A tryptophan on a β-strand was the most distinctive residue of this binding site, offering a broad aromatic ring alongside two positively charged arginines. The target was a peptidase S24/S26A/S26B/S26C domain-containing protein, and the binder was a helical minibinder of 80 residues. All structures and binding effects described here were inferred by computation, not observed in experiments.

Target sequence: MGWATGYITKLRAGQVVSFRPRGNSMSPRIESGQLCTVEPVDPRDIRPGDIVLCKVRGTEYLHFVKSVQDGRFQIGNNRGHINGWVGQNAIFGRLVRVEA

Starting binder sequence: QNSPEDFVDLLKDAGLKDALDILKDAFKNGKFDSKVPDKLDDIIDKSKNKKVGKAWNKFLNEFYLGKKEEVKKIMKKLLQ

Modelled complex:
């Protein structure tokens, strides 16, 4: 399922993207249908608490960075689920704004 | 059986010898740096084996979240 494939392509080209994700897994930080703006990011600048557009084992997520170890990132939602650990090449952008 | 043993068993069952060789070298030489997990990510994702992928995620979670020395000890034994 490639819901973010087009956005990832744009982010890799240095473009800012905006979209309205659906679902409750990031509630209340992101409510379903809110407008999310994501910018390209240098993965070295990513810190725990950032929300990133990433790919974990083939699935695309807009989720929290829960931990950073050895330049790798633990990805998880706002409901306690851990998607996994990924390297820098699996991070495509950082959430910079959420709007109604 | 423990998470590292499950992961190694699943790699063997899937015939992922390259992944096993990389892990053997990494834990024998004490060099499980960021490049080793990146190589494992690539091999495992290309295999499209969901069970292996799930075991790899669990392995990494345990390794990074405070069980490094236990995991290293187990992996050295398993991959002699």
């Amino acid at each position: 399922m490639g819901w973010a494939t087009g956005y990832i392509t744009k982010l890799r080209a240095g473009q800012v993207v905006s979209f309205r994700p659906r679902g409750n897994s990031m509630s209340p930080r992101i409510e379903s249908g809110q407008l999310c703006t994501v910018e390209p990011v240098d993965p070295r600048d990513i810190r725990p608490g950032d929300i990133v557009l990433c790919k974990v084992r083939g699935t695309e997520y807009l989720h929290f960075v829960k931990s950073v170890q050895d330049g790798r990132f633990q990805i998880g939602n706002n409901r306690g689920h851990i998607n996994g650990w990924v390297g820098q090449n699996a991070i495509f952008g950082r959430l910079v704004r959420v709007e109604a | 059986q423990n998470s590292p043993e499950d992961f190694v068993d699943l790699l063997k069952d899937a015939g992922l010898k390259d992944a096993l060789d990389i892990l053997k070298d990494a834990f024998k030489n004490g060099k499980f740096d960021s490049k080793v997990p990146d190589k494992l990510d690539d091999i495992i994702d290309k295999s499209k084996n969901k069970k292996v992928g799930k075991a790899w995620n669990k392995f990494l979670n345990e390794f990074y979240l405070g069980k490094k020395e236990e995991v290293k000890k187990i992996m050295k034994k398993l991959l002699q």

In the starting model, the binder's third helix faced the target's Arg57, in a loop, and Arg72, in a strand. Binder Asp38 formed a salt bridge with Arg72, Asp45 with Arg57, and Asp41 with both. From the fourth helix, binder Leu60, Tyr64 and Leu65 gathered against the tryptophan, target Trp85. Each step edited the working design, meaning the best design up to that point.

## Step 1: Asp41Glu

Against the target, Asp41Glu made for a much worse predicted binder. The aspartate in helix 3 had bridged target Arg57 and Arg72, whereas the glutamate variant could not be placed reliably. Glutamate kept the charge but added a methylene, which suggested that the carboxylate's exact position mattered. The edit was dropped.

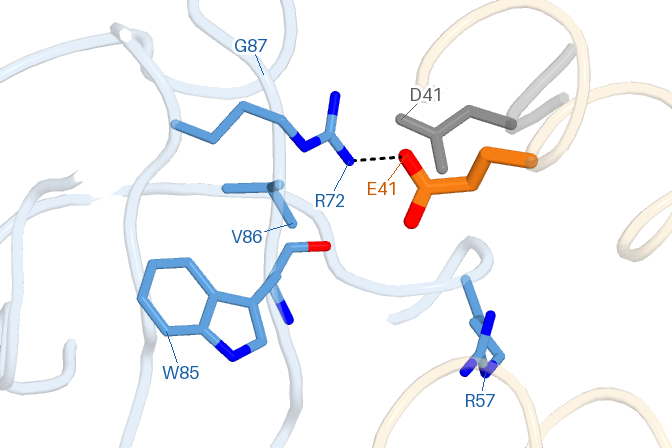
Asp41Glu, with the old side chain in gray, the new one in orange, and target residues including Arg57, Arg72 and Trp85 in blue. These views use one predicted model apiece and draw its polar contacts as dashes; the text counts only contacts that most of the models share.

## Step 2: Asp45His

The Asp45His mutant looked like a large step backward in the prediction. Binder Asp45, a turn beyond Asp41, had lain against target Arg57 and paired with its charge. With histidine, no dependable complex emerged, plausibly because a mostly neutral ring could not replace that salt bridge. Aspartate stayed.

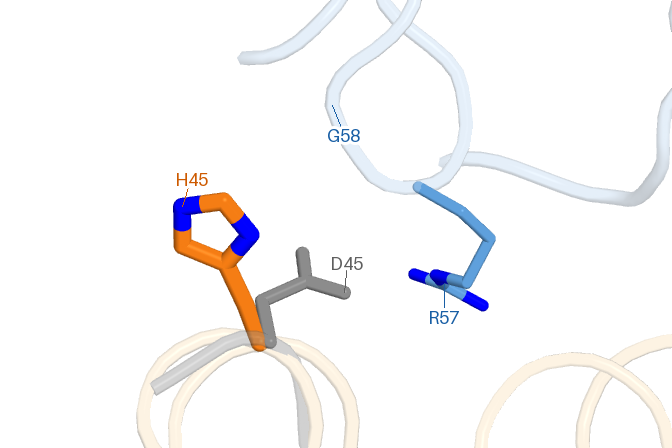
Asp45His, laid onto the working design's pose, near target Arg57 and Gly58.

## Step 3: Asp45Glu

Had Asp45Glu gone ahead, it would have displaced a working design predicted to bind far better. Although the negative charge survived, the pairing with target Arg57 gave way to an uncertain binding arrangement. As at binder position 41, charge alone seemed insufficient without aspartate's short reach.

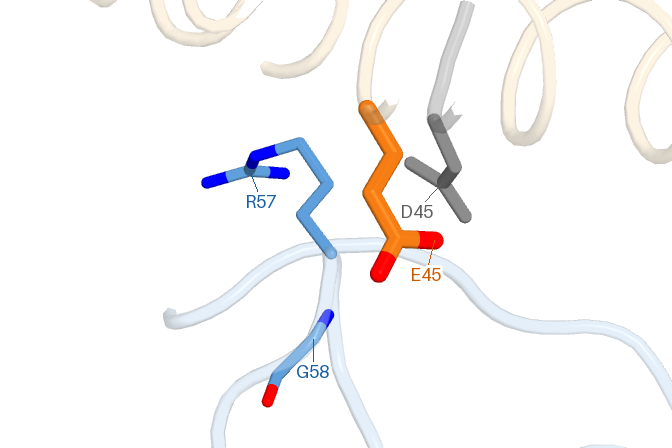
Asp45Glu beside target Arg57 and Gly58.

## Step 4: Ser34Val

Once the binder acquired Ser34Val, the complex was predicted to be less stable. The serine in helix 3 had only grazed target Asp70 and Arg72, while valine pressed against Asp70. Setting a nonpolar group beside a carboxylate may have hindered its hydration without offering a hydrogen bond in return. Serine was retained.

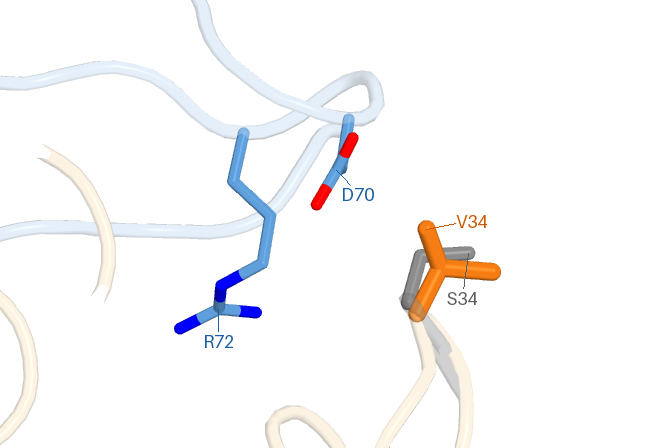
Ser34Val with target Asp70 and Arg72.

## Step 5: Asp38Glu

Asp38Glu made for a far poorer binder in the calculation and was set aside. The helix 3 aspartate had formed a salt bridge with target Arg72, which glutamate scarcely met. Hydrogen bonds from binder Asn57 to target Arg57 and from binder Tyr64 to target Arg72 also disappeared, so the extra length apparently disturbed the fit around both arginines.

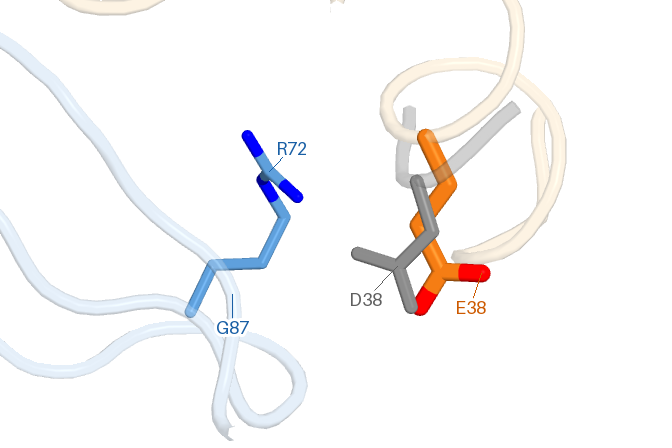
Asp38Glu with target Arg72 and Gly87.

## Step 6: Leu60Tyr and Asn61Leu

The mutant combining Leu60Tyr and Asn61Leu looked, frankly, like a major setback for predicted binding. In helix 4, Leu60 had rested on target Trp85, and Asn61 had hydrogen-bonded to target Gln74 and Trp85. The variant found no convincing placement. Tyrosine's bulk or leucine's lack of polar side-chain atoms could have been responsible, and neither edit was kept.

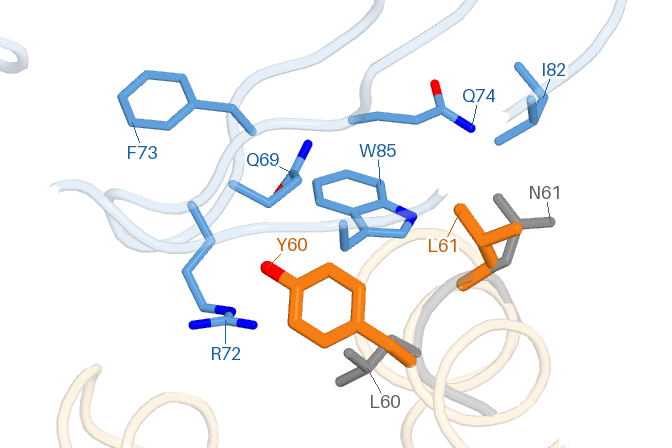
Leu60Tyr and Asn61Leu, laid onto the working design's pose, with target residues including Arg72, Gln74 and Trp85.

## Step 7: Asp45Arg

When Asp45Arg was tried, the working design remained much the better predicted binder. The edit put a positive side chain where aspartate had paired with target Arg57, and the model no longer settled on a clear complex. Repulsion between like charges probably compounded the loss of the salt bridge.

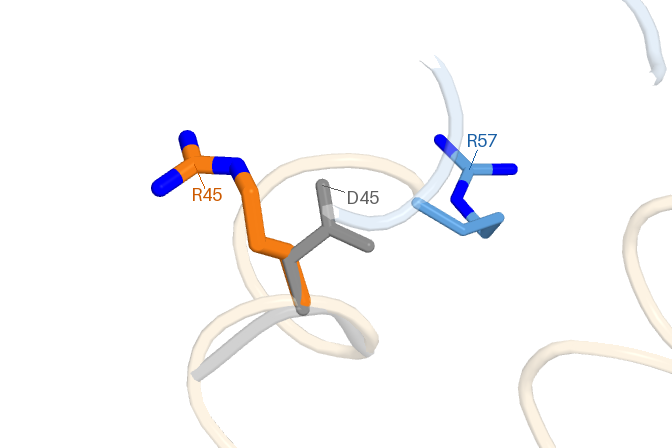
Asp45Arg, superimposed on the working design's pose, beside target Arg57.

## Step 8: Pro37Met

With Pro37Met in the binder, the complex was predicted to be more stable, and this variant became the working design. Methionine in helix 3 leaned on target Arg72, as proline had. Meanwhile, binder Tyr64 lost its packing against target Asp70 and Arg72 and its hydrogen bond to Arg72. These contacts did not explain the gain, although replacing proline may have favored the helix.

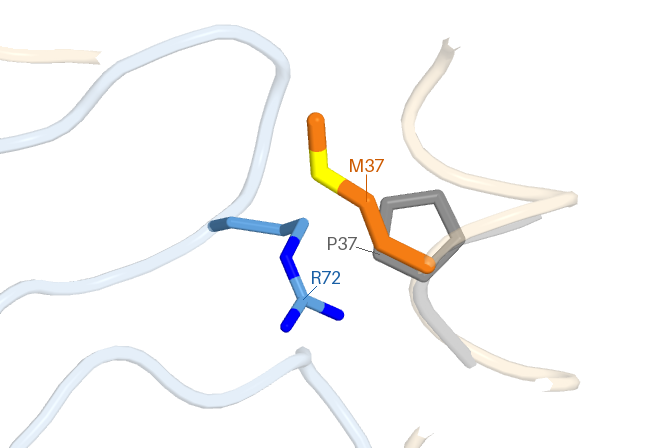
Pro37Met beside target Arg72.

## Step 9: Asp45Arg and Lys68Trp

Against the target, Asp45Arg with Lys68Trp made for a much weaker modelled binder, and both edits were discarded. Binder Asp45 had paired with target Arg57, while Lys68 in helix 5 by now only brushed target Gln69. No trustworthy arrangement was found for the variant. The charge reversal had already been damaging alone, so little could be learned about the tryptophan.

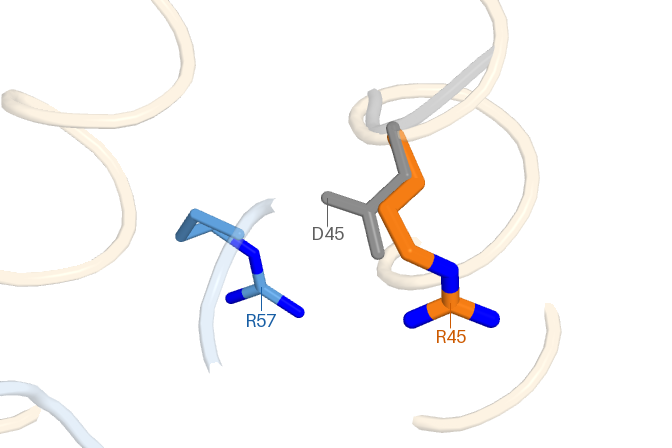
The Asp45Arg edit of this pair, laid onto the working design's pose, near target Arg57.

## Step 10: Asn57Asp

The Asn57Asp mutant looked like a long step backward in the model and was not adopted. Binder Asn57, in helix 4, had hydrogen-bonded to target Arg57 and the backbone of target Asn83. Aspartate exchanged those bonds for a salt bridge with Arg57 and still packed against target Arg57 and Gly84. Binder Asn61 also gained packing on target Trp85, and binder Lys68 a salt bridge with target Asp70. Such favorable-looking contacts left the large loss unexplained.

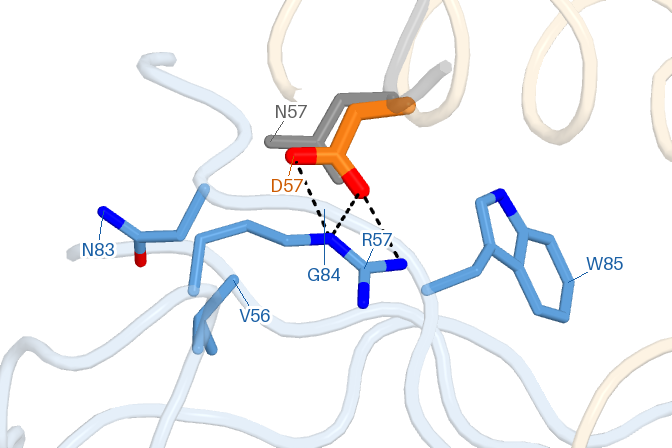
Binder Asn57Asp with target Val56, Arg57, Asn83, Gly84 and Trp85.

## Step 11: Leu65His

When Leu65His was introduced, the working design was roughly matched as a predicted binder. The helix 4 leucine had by then only skimmed target Gln74. Histidine made similarly faint contact with target Gln74 and Trp85, while binder Tyr64 gained a hydrogen bond to target Asp70. With no clear benefit, leucine stayed.

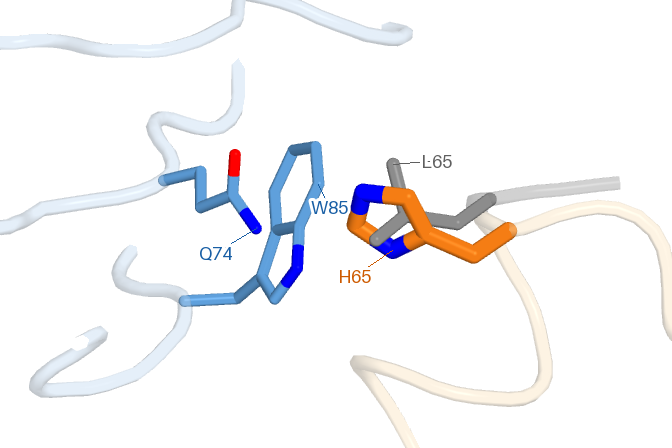
Leu65His near target Gln74 and Trp85.

## Step 12: Gly53Glu

Once the binder took on Gly53Glu, the complex was expected to be far less stable. The glycine in helix 4 had sat just within reach of target Arg57, and the glutamate variant had no well-defined binding position. An acid near an arginine can be attractive, but there may have been no room for it here. Glycine was kept.

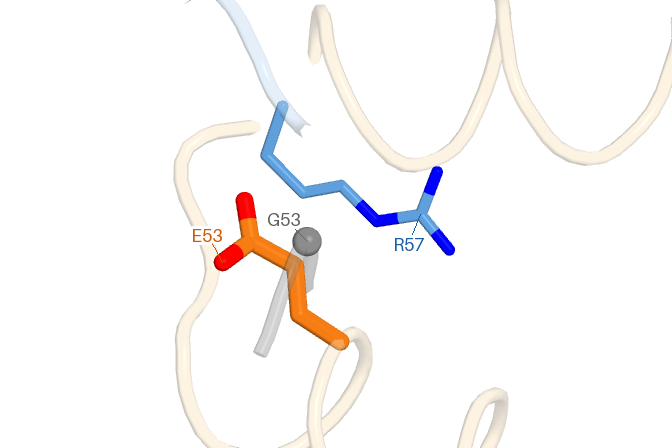
Gly53Glu beside target Arg57.

## Step 13: Asp45Trp

Asp45Trp made for a far worse binder by prediction and was rejected. A large neutral ring replaced the carboxylate that had paired with target Arg57, and the complex could not be modelled with confidence. Histidine, glutamate, arginine and tryptophan had now all fared badly here, pointing to a need for both small size and negative charge.

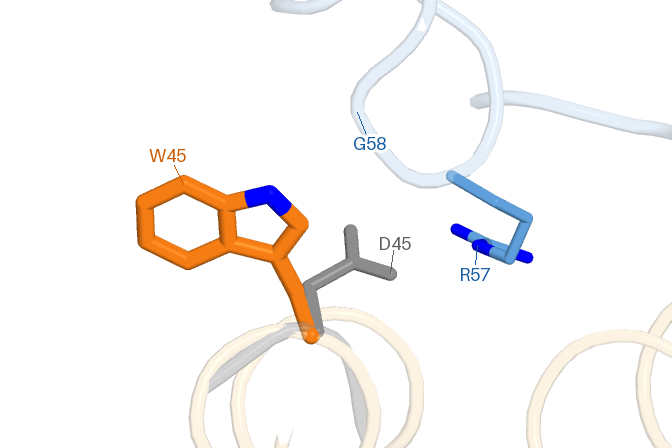
Asp45Trp, laid onto the working design's pose, near target Arg57 and Gly58.

## Step 14: Trp56Phe and Leu65Lys

The mutant carrying Trp56Phe and Leu65Lys looked like a steep decline in computed binding, and neither helix 4 edit was retained. Phenylalanine, like the tryptophan before it, hardly met target Arg57. Lysine gave up leucine's faint contact with target Gln74 and found no lasting partner. Binder Asn57 stopped packing against target Arg57, though binder Lys68 gained a salt bridge with target Asp70. The smaller ring might have altered the binder's own packing, but the edits' effects could not be separated.

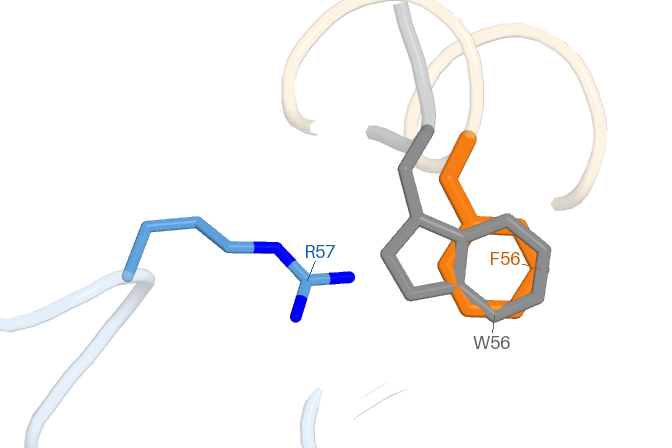
The Trp56Phe edit beside target Arg57.

## Step 15: Met37Ala and Asn57Asp

When Met37Ala and Asn57Asp were made together, the working design was outperformed in predicted binding, and both edits were carried forward. Alanine preserved methionine's packing against target Arg72. Binder Asp57 formed a salt bridge with target Arg57 in place of the earlier hydrogen bond and packing, stayed against target Gly84, and bonded to the target backbone at Trp85 instead of Asn83. Binder Tyr64 regained its hydrogen bond to target Arg72, and binder Leu65 its packing on Trp85.

This variant differed from that of step 10 only at position 37, so Asp57 fared much better alongside alanine than methionine. Perhaps the smaller residue let the helices seat differently. Alanine was never tried with Asn57, which left the aspartate's own contribution unknown.

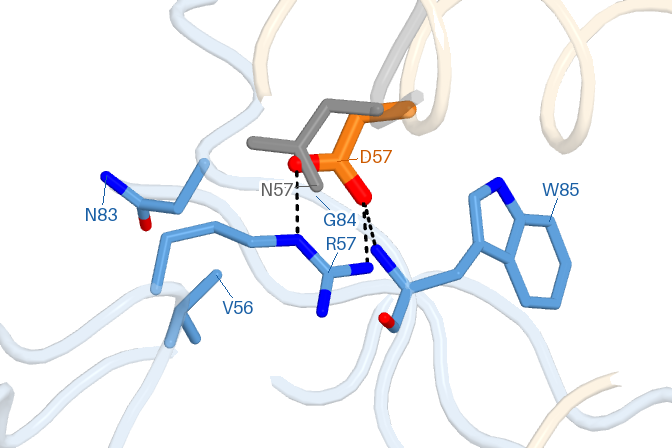
The binder's Asn57Asp edit among target Val56, Arg57, Asn83, Gly84 and Trp85.

## Step 16: Asn61Ser

After the binder acquired Asn61Ser, the computed complex was more stable, and the edit joined the working design. In the preceding model, this helix 4 asparagine had hydrogen-bonded to target Gln74. Serine bonded to target Trp85 instead, and binder Leu65 gained packing against target Gln69. A shorter polar side chain may have let the helix settle more snugly while still supplying a hydrogen bond.

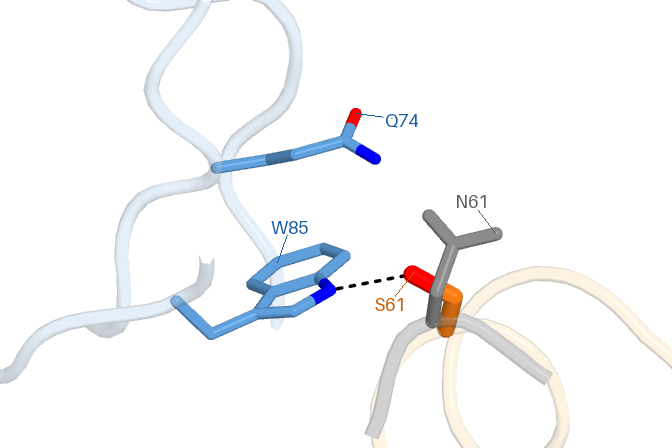
Asn61Ser with target Gln74 and Trp85.

## Step 17: Asp38Glu and Leu60Arg

Against the target, Asp38Glu with Leu60Arg made for a much poorer predicted binder, and the pair was dropped. Binder Asp38 had paired with target Arg72 and binder Leu60 had lain against target Trp85, but the variant had no credible docked arrangement. Asp38Glu had already been harmful alone in the starting design. Arginine may have added to the damage by bringing positive charge toward the target's arginines.

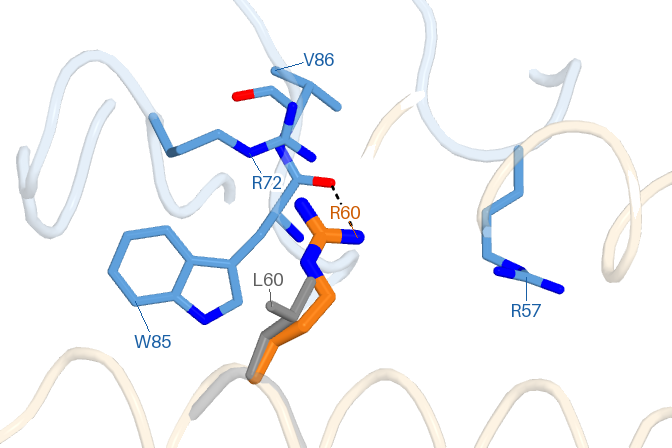
The Leu60Arg edit with target Arg57, Arg72, Trp85 and Val86.

## Step 18: Ala37Leu and Trp56Tyr

The mutant with Ala37Leu and Trp56Tyr looked like a large step backward in predicted binding, leaving the working design unchanged. Leucine still packed against target Arg72, tyrosine engaged target Arg57 more closely than tryptophan had, and binder Tyr64 gained contact with target Asp70. However, binder Ser34 lost its backbone hydrogen bond to Asp70 and its packing on Arg72, and binder Asp45 no longer lay against Arg57. Either edit could have displaced these neighbors.

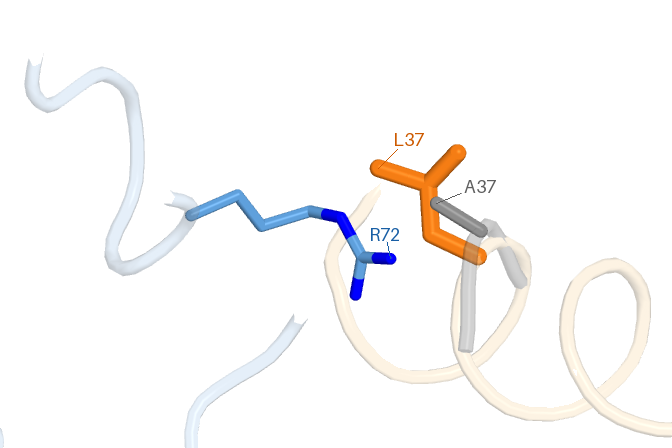
The Ala37Leu edit beside target Arg72.

## What the target wanted

The best design overall came from step 16 and was predicted to bind far better than the start. Its net edits were Pro37Ala, Asn57Asp and Asn61Ser.

Final binder sequence: QNSPEDFVDLLKDAGLKDALDILKDAFKNGKFDSKVADKLDDIIDKSKNKKVGKAWDKFLSEFYLGKKEEVKKIMKKLLQ

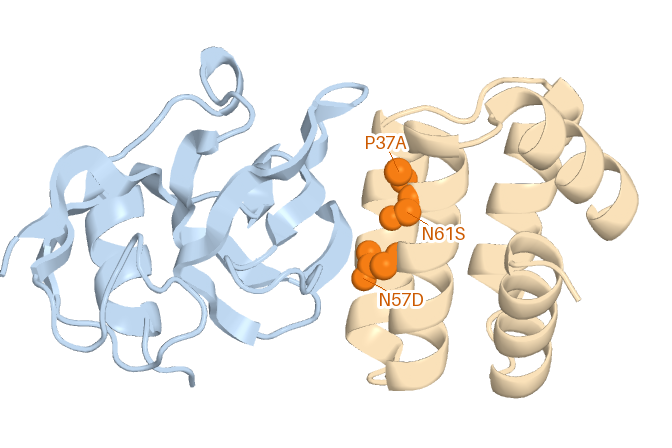
The whole final complex, with the target in pale blue, the binder in pale orange, and side chains that differ from the start as orange spheres.

The predictions favored short acidic side chains facing the target's arginines: binder Asp38 for Arg72, Asp45 for Arg57, and Asp41 for both. Even glutamate was a poor substitute at each. A further aspartate at binder position 57 was favored in combination with a small alanine at position 37, but not with methionine there.

Around target Trp85, the preferred model used nonpolar packing from binder Leu60, Tyr64 and Leu65, with a small hydrogen-bonding serine at position 61. Tyr64 also hydrogen-bonded to target Arg72 but was never varied, and position 65 tolerated histidine.

The predictions argued against lengthening the helix 3 aspartates, removing or reversing the charge of Asp45, and placing valine at binder position 34 or glutamate at 53. They also supported keeping binder Trp56 and Leu60, though less firmly, since those residues were changed only alongside other edits.